# Substitutions in a nanobody designed against an archaeal TfoX domain

The target was a TfoX N-terminal domain-containing protein from Archaea.

Target sequence: MPSGANSLEKVRSVLPEITARKMMGEYLLYMDGILFGGIYDDRLLLKITKASSTMLKEYDSALPYDGGGEMILFSEPYDEELLKKVVMAMVPELRK

Starting nanobody, numbered sequentially along its chain: EVQLVESGGGLVQAGGSLRLSCVASGITIDHDEMAWYRQPPGNERDWVATIMGSRTEYADSVKGRFTVSRDNAKNTLYLQMNSLEPEDTATYYCWDGDRQIWGQGTLVTVSS

Structure prediction before any mutation:
Amino acid sequence: MPSGANSLEKVRSVLPEITARKMMGEYLLYMDGILFGGIYDDRLLLKITKASSTMLKEYDSALPYDGGGEMILFSEPYDEELLKKVVMAMVPELRK
Amino acid sequence: EVQLVESGGGLVQAGGSLRLSCVASGITIDHDEMAWYRQPPGNERDWVATIMGSRTEYADSVKGRFTVSRDNAKNTLYLQMNSLEPEDTATYYCWDGDRQIWGQGTLVTVSS
Repeated sequence: MPSGANSLEKVRSVLPEITARKMMGEYLLYMDGILFGGIYDDRLLLKITKASSTMLKEYDSALPYDGGGEMILFSEPYDEELLKKVVMAMVPELRK
Repeated sequence: EVQLVESGGGLVQAGGSLRLSCVASGITIDHDEMAWYRQPPGNERDWVATIMGSRTEYADSVKGRFTVSRDNAKNTLYLQMNSLEPEDTATYYCWDGDRQIWGQGTLVTVSS
């Protein structure tokens, strides 16, 4: 199902520096030009990296869509401090 | 070095077909969100088609005539273009949405 703009604004309130690209009704999310995750069916999903898997080990995994790679579901209500920390740790890993 | 390289463009008569290829090097694109865009002469770059996993989406102007697909074993994105019309004349670009990189483009000219 498509994701609504309200879901994007919730994430932007925590991470005001991100940019987003709408694609097939979902949002791709970038920090410093690096894709770190997306909003799929109004769910915030983060790419699996060493940092995200370590820092979010209590979080469930999910697929963004059929044929997509497994991601970490960062469920609501958002732990805002954790979200900031994990995204900033993921970016250097993903930039390569 | 990460690169996307398009090929398969050329001159074709209206009603004809072409298959464009986009070969990725330096990265694996098998989970990436990928798209084709085109830039007609003197105009802006327009979206053509997107592939995300098994899902595809097309611009209305190409729906039913163009097919986007991916061969993960060859690290290659394809655009099959059928029933070509002069309005399809453009430079076609491959785009990787995960990495936000563009290919160099391949020119397609459709003659009447």

All structures were generated by modelling, and the binding effects were computed from them rather than measured.

## Trial 1

Glycine went in place of Ser54 in CDR2, and tyrosine in place of Trp95 in CDR3. The serine had hydrogen-bonded to the backbone of target Asp66, and the tryptophan had rested against target Arg21 and Met23. The variant was predicted to bind worse. It could not be placed reliably on the target, perhaps because of the smaller ring, a looser CDR2, or both.

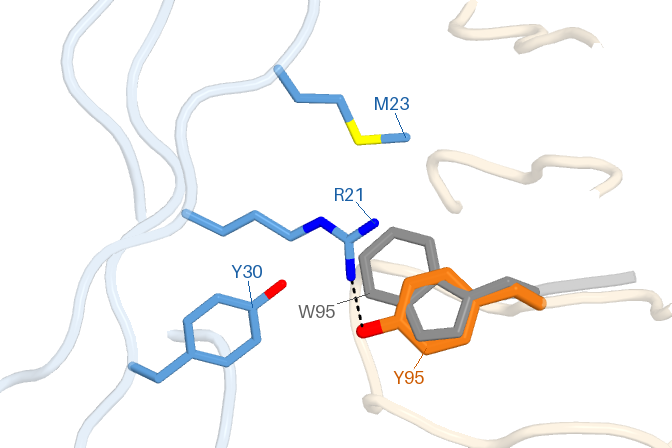
Tyrosine in place of Trp95 near target Arg21, Met23 and Tyr30, with the old side chain gray, the new one orange and the target blue. Dashes in these pictures mark polar contacts in a single prediction; a bond that most other predictions lack is treated as absent in the text.

## Trial 2

This trial put asparagine in place of CDR1's His31, which lay against target Gly69, and glutamate in place of Trp95, the neighbor of target Arg21 and Met23. What the pair produced was weaker predicted binding. No dependable binding position emerged. Glutamate might pair with arginine but lacks tryptophan's broad surface, although the asparagine could equally have been responsible.

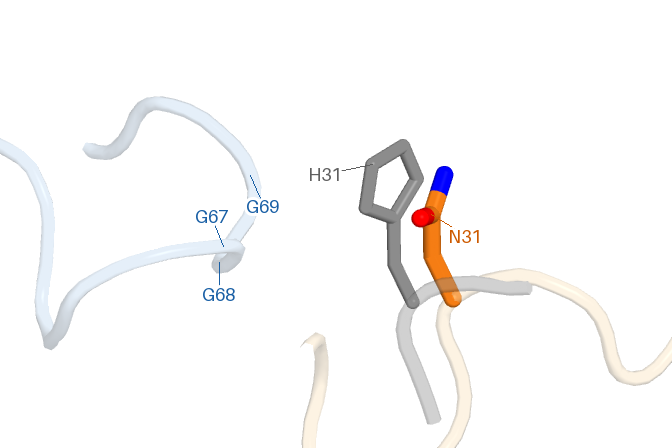
Asparagine in place of His31, beside target Gly67, Gly68 and Gly69.

## Trial 3

CDR2 received leucine in place of Met52 and aspartate in place of Gly53. The methionine had nestled against target Met23, Met24 and Tyr65, while the glycine grazed target residues 65 to 68. Together they were a setback for predicted binding. The complex was left uncertain. Branched leucine may have fitted poorly, or aspartate may have been repelled by target Asp66.

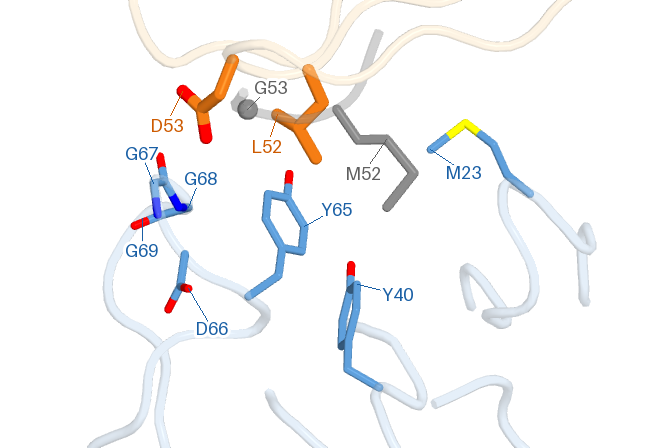
Leucine in place of Met52 and aspartate in place of Gly53, near target Met23, Tyr65 and Asp66.

## Trial 4

Methionine went in place of CDR2's Thr50, which touched target Met23 and Met24, and phenylalanine in place of CDR3's Gln100, which met target Tyr30 and hydrogen-bonded to the target's Gly33 backbone. The substitutions reduced predicted binding. No trustworthy arrangement resulted. Phenylalanine's side chain cannot make that bond, and the longer methionine may have been crowded.

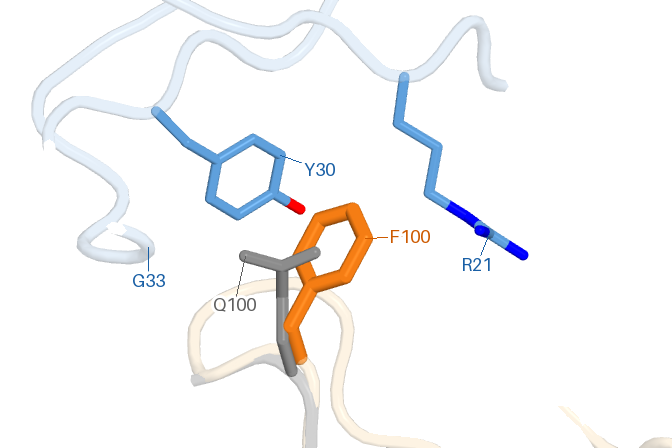
Phenylalanine in place of Gln100, overlaid on the earlier design's pose near target Tyr30 and Gly33.

## Trial 5

Glutamate in place of Asp98 lengthened a CDR3 side chain that touched target Leu35 and formed a salt bridge with target Lys47. This variant was expected to bind worse. Its placement was unreliable. Since the charge was unchanged, the shorter reach of aspartate probably mattered.

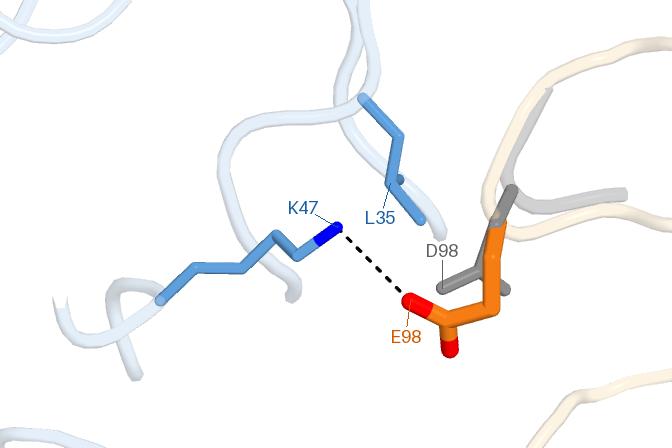
Glutamate in place of Asp98, with target Leu35 and Lys47.

## Trial 6

Methionine in place of Ser54 came with aspartate in place of Gln100. The old residues had hydrogen-bonded to the target backbone at Asp66 and Gly33, respectively. The result was weaker computed binding. The modelling settled on no clear complex. Neither new side chain normally donates a hydrogen bond, a possible cost at either site.

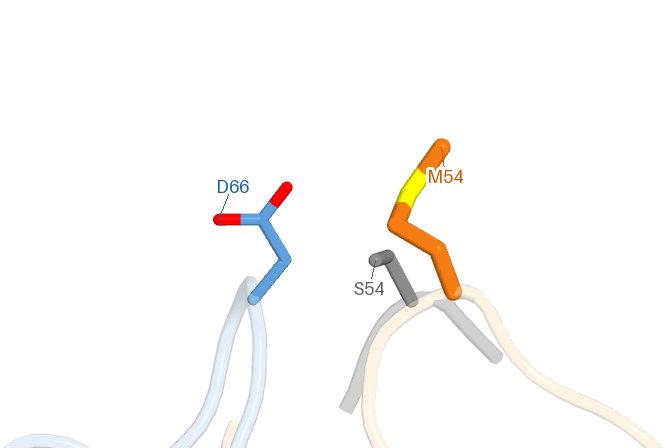
Methionine in place of Ser54, beside target Asp66.

## Trial 7

Aspartate in place of Thr50 brought a negative charge to a position touching target Met23 and Met24. It was an improvement for predicted binding and gave the new best design so far. Asp50 kept the contact with target Met23 and formed a salt bridge with target Arg21. That charge pairing probably outweighed losing the contacts between position 50 and target Met24 and between the binder's Trp95 and target Met23.

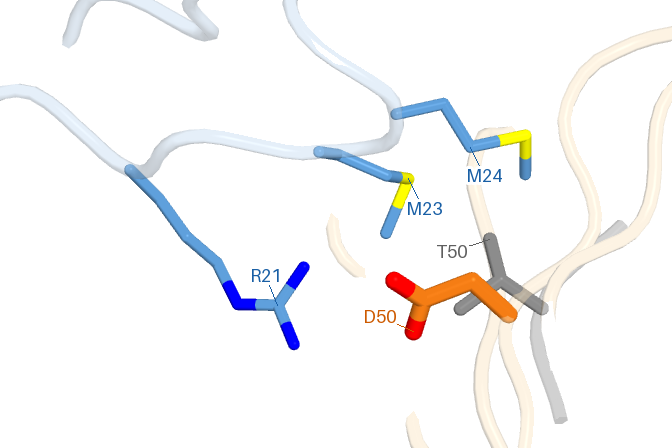
Aspartate in place of Thr50, with target Arg21, Met23 and Met24.

## Trial 8

Arginine in place of Asp30 reversed the charge of a CDR1 residue that had no consistent contact with the target. It boosted predicted binding and was carried forward along with Asp50. Arg30 only brushed target Gly67, so direct contacts did not explain the gain.

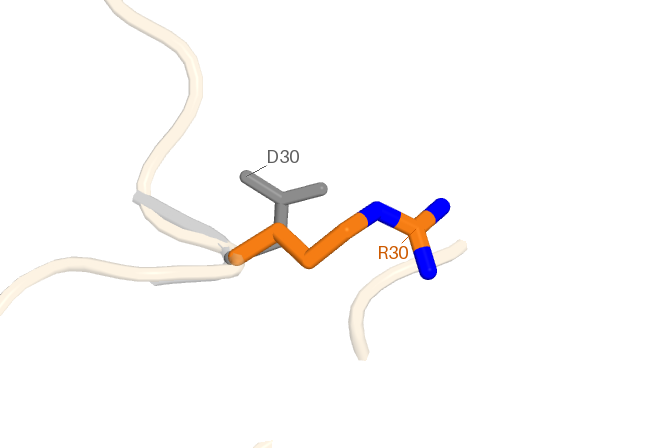
Arginine in place of Asp30, with no target residue close enough to be drawn.

## Trial 9

Phenylalanine went in place of Met52, then touching target Met23, Met24, Glu26 and Tyr65, and methionine in place of CDR3's Gly97, whose backbone hydrogen-bonded to target Tyr30. The variant was predicted to bind far worse than the best design so far. It found no dependable position. A rigid ring or a long new side chain may have overfilled the available space.

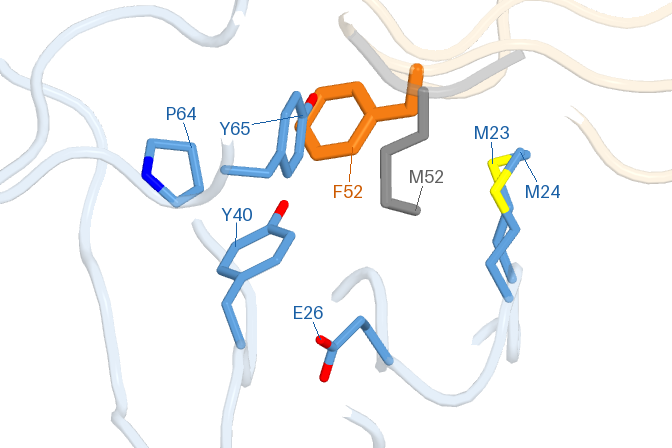
Phenylalanine in place of Met52, overlaid on the earlier design's pose near target Met23, Met24, Glu26 and Tyr65.

## Trial 10

Threonine in place of Asp50 restored the starting residue while Arg30 remained. The aspartate had paired with target Arg21 and touched target Met23. What this produced was much weaker predicted binding. The complex became uncertain, supporting the inference from trial 7 that the negative charge was valuable.

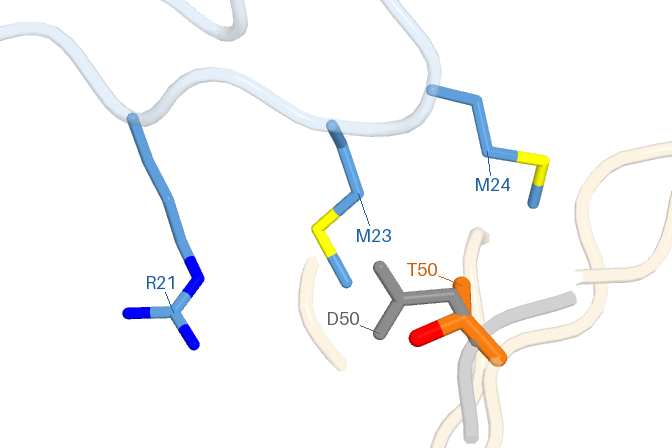
Threonine in place of Asp50, with target Arg21, Met23 and Met24.

## Trial 11

Arginine went in place of Trp95, whose ring lay against target Arg21. It was a large setback for predicted binding. No reliable interface emerged. An aromatic face suits a neighboring arginine, so the substitution probably traded favorable stacking for repulsion between positive charges.

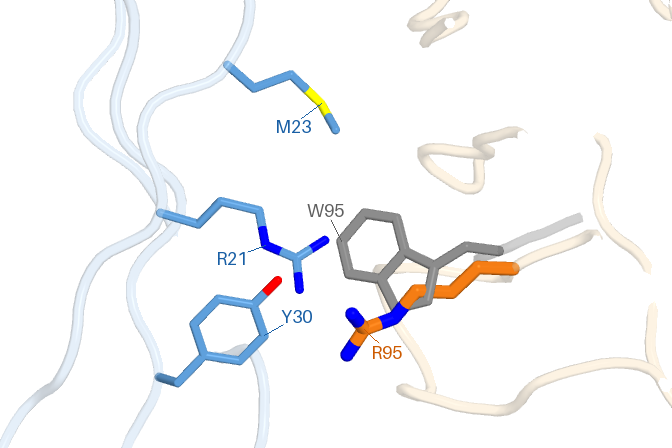
Arginine in place of Trp95, near target Arg21, Met23 and Tyr30.

## Trial 12

This trial combined lysine in place of Ser54, which shared a backbone hydrogen bond with target Asp66, and glutamine in place of Trp95, which leaned on target Arg21. The pair sharply reduced predicted binding.

Lys54 kept the backbone bond and added close contact and a salt bridge with target Asp66, while Gln95 hydrogen-bonded to target Arg21. The binder's His31 also gained a backbone bond to target Tyr65. However, its Met52 lost target Met23, and its Gln100 lost the bond to target Gly33. The new polar contacts may not have repaid these losses and the missing ring, though neither substitution was tested alone.

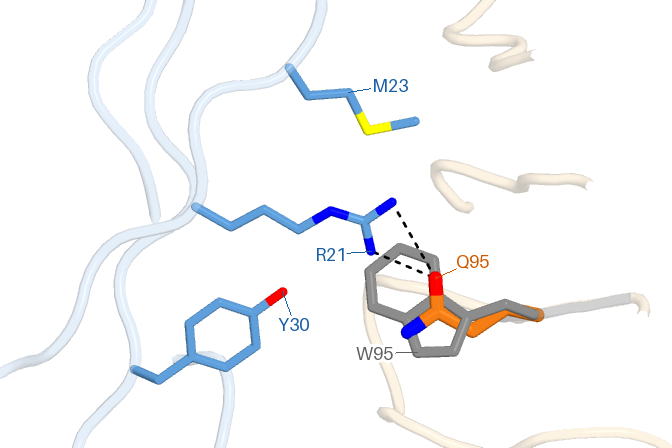
Glutamine in place of Trp95, near target Arg21, Met23 and Tyr30.

## Trial 13

Valine in place of Asp50 put a nonpolar side chain where the aspartate had touched target Met23 and bridged to target Arg21. The variant was expected to bind far worse. It could not be positioned with confidence. Valine might suit a neighboring methionine but, like threonine, offers arginine no opposite charge, which was the likely cost.

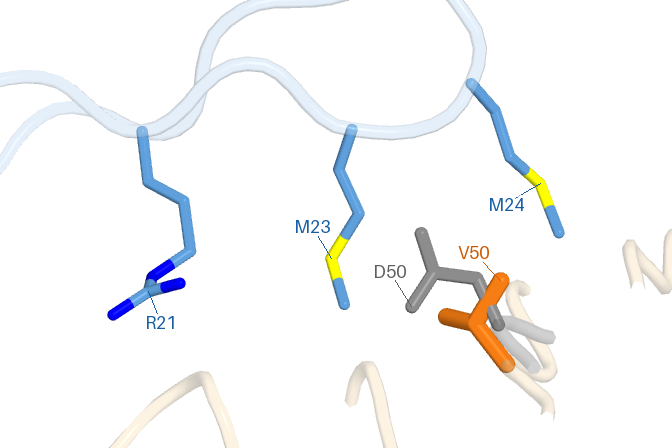
Valine in place of Asp50, with target Arg21, Met23 and Met24.

## Trial 14

Histidine went in place of Ser54, and valine in place of Gly97. Both old residues had hydrogen-bonded through their backbones, to target Asp66 and Tyr30, respectively. The combination produced tighter predicted binding and became the best design so far.

Both bonds disappeared: His54 had no consistent partner, and Val97 rested against target Met23. Elsewhere, hydrogen bonds involving backbone atoms formed from the binder's His31, Asp98 and Gln100 to target Tyr65, Lys47 and Leu35, respectively. The binder's His31 lost its bond to target Gly69, and its Glu33 lost target Leu28 and Tyr65. The gain may have reflected this wider rearrangement and could not be credited to either substitution.

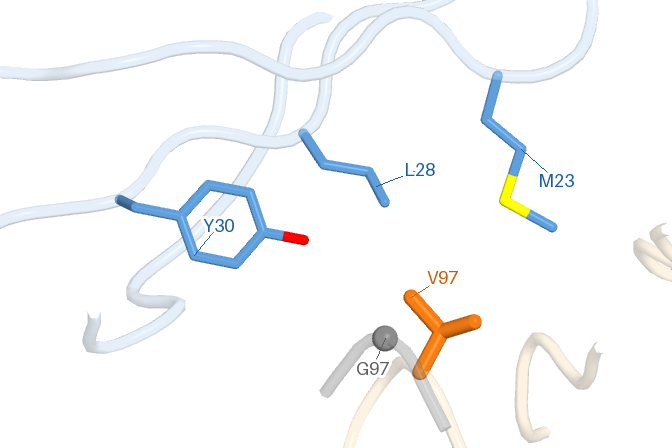
Valine in place of Gly97, with target Met23, Leu28 and Tyr30.

## Trial 15

CDR2 received phenylalanine in place of Asp50, the partner of target Arg21 and Met23, and tyrosine in place of Glu57, which touched target Met24. They were a major setback for computed binding. No credible placement was found. Losing the charge at position 50 again fitted the result, although the tyrosine's share was unknown.

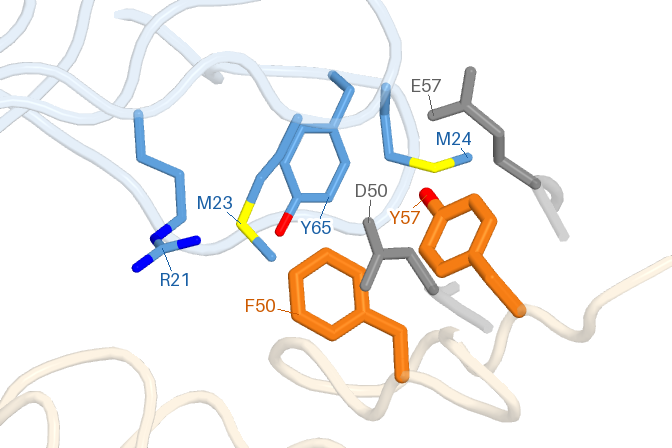
Phenylalanine in place of Asp50 and tyrosine in place of Glu57, near target Arg21, Met23, Met24 and Tyr65.

## Trial 16

Leucine went in place of Met52, then against target Met24 and Tyr65, and valine in place of Gly53, which skimmed target Tyr65 and Asp66. The pair greatly reduced predicted binding. The complex was again unresolved. As in trial 3, the cause could have been leucine's shape or any side chain crowding position 53.

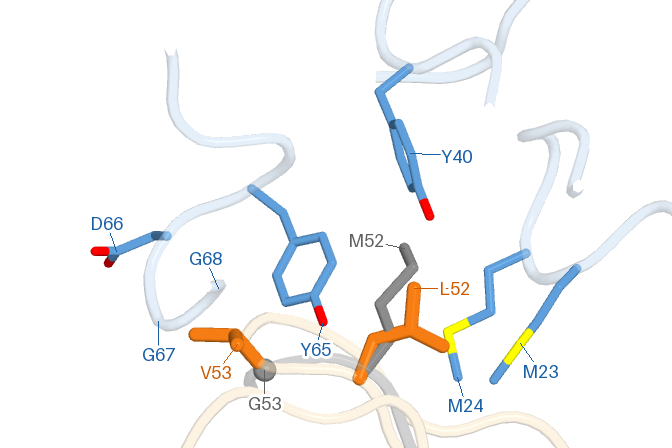
Leucine in place of Met52 and valine in place of Gly53, overlaid on the earlier design's pose near target Met24, Tyr65 and Asp66.

## Trial 17

Asparagine went in place of CDR1's Asp32, which lightly touched target Tyr65, and glycine in place of Val97, which lay against target Met23. The variant was predicted to bind better and became the best design so far, retaining Arg30, Asp50 and His54.

Asn32 made no lasting contact, while Gly97 regained its backbone bond to target Tyr30. The binder's Glu33 recovered target Leu28 and Tyr65, and its Met52 recovered target Met23. In exchange, hydrogen bonds were lost from its His31 to target Tyr65 and Gly68, and from its Asp98 backbone to target Lys47. Glycine may have allowed a closer fit, but the asparagine could also have contributed.

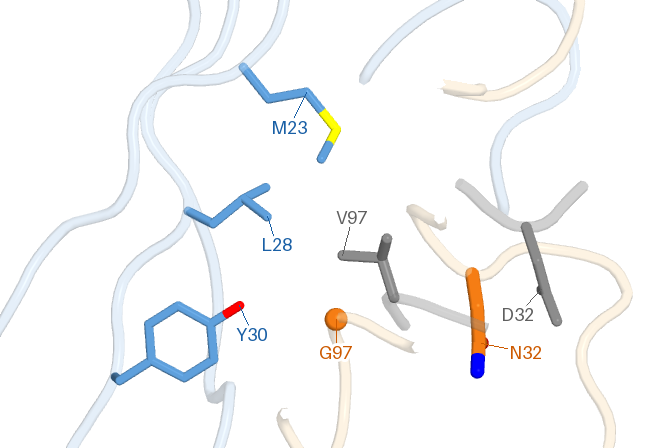
Glycine in place of Val97 and asparagine in place of Asp32, with target Met23, Leu28 and Tyr30.

## Trial 18

CDR2 received leucine in place of Ile51, which grazed target Met23 and Met24, and threonine in place of His54. By now the histidine touched target Asp66 and Gly67 and hydrogen-bonded to that aspartate through both backbone and side chain. The result was weaker predicted binding.

Leu51 remained peripheral. Thr54 kept the backbone bond and contact with target Asp66, but lost the side-chain bond and the contact with target Gly67. Its shorter reach was a plausible cause, though leucine's effect was not separated.

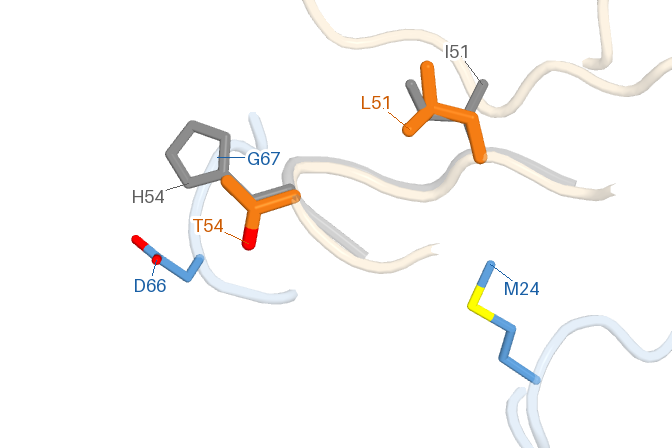
Threonine in place of His54 and leucine in place of Ile51, with target Met24, Asp66 and Gly67.

## The final design

The best design overall came from trial 17: EVQLVESGGGLVQAGGSLRLSCVASGITIRHNEMAWYRQPPGNERDWVADIMGHRTEYADSVKGRFTVSRDNAKNTLYLQMNSLEPEDTATYYCWDGDRQIWGQGTLVTVSS

It had arginine in place of Asp30, asparagine in place of Asp32, aspartate in place of Thr50 and histidine in place of Ser54. Its interface was confidently modelled, and it was predicted to bind far better than the starting nanobody.

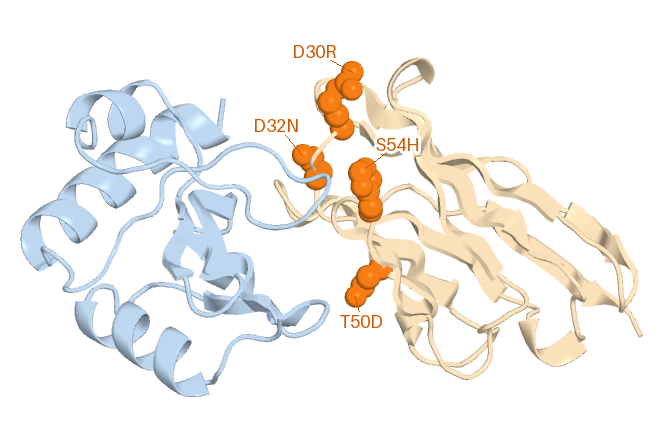
The whole final complex, with the target pale blue, the binder pale orange and side chains that differ from the start as orange spheres.

## What the target wanted from a binder

The predictions favored a short acidic side chain at binder position 50, near target Arg21 and Met23. Aspartate beat threonine and valine in direct comparisons, although its salt bridge was not among the final model's contacts, leaving that explanation tentative. They also favored aspartate over glutamate at binder position 98, facing target Lys47, and arginine over aspartate at position 30, for reasons the contacts left open.

The favored nonpolar contacts came from the binder's broad Trp95, against target Arg21 and Met23, and its flexible Met52, against target Met23, Met24 and Tyr65. Around them, the binder's Glu33 hydrogen-bonded to target Tyr40 and Tyr65, Tyr37 to target Arg21, His54 to target Asp66, Gly97 to target Tyr30 and Gln100 to target Gly33. Binder positions 33 and 37 were never varied, and the preferences at 32, 54, 97 and 100 rested on paired substitutions.

The predictions argued most clearly against removing the charge at binder position 50, lengthening Asp98 or putting arginine at position 95. Every other variant that replaced the binder's Trp95, Met52, Gly53 or Gln100 also fared worse, though always with a second substitution that could have shared the blame.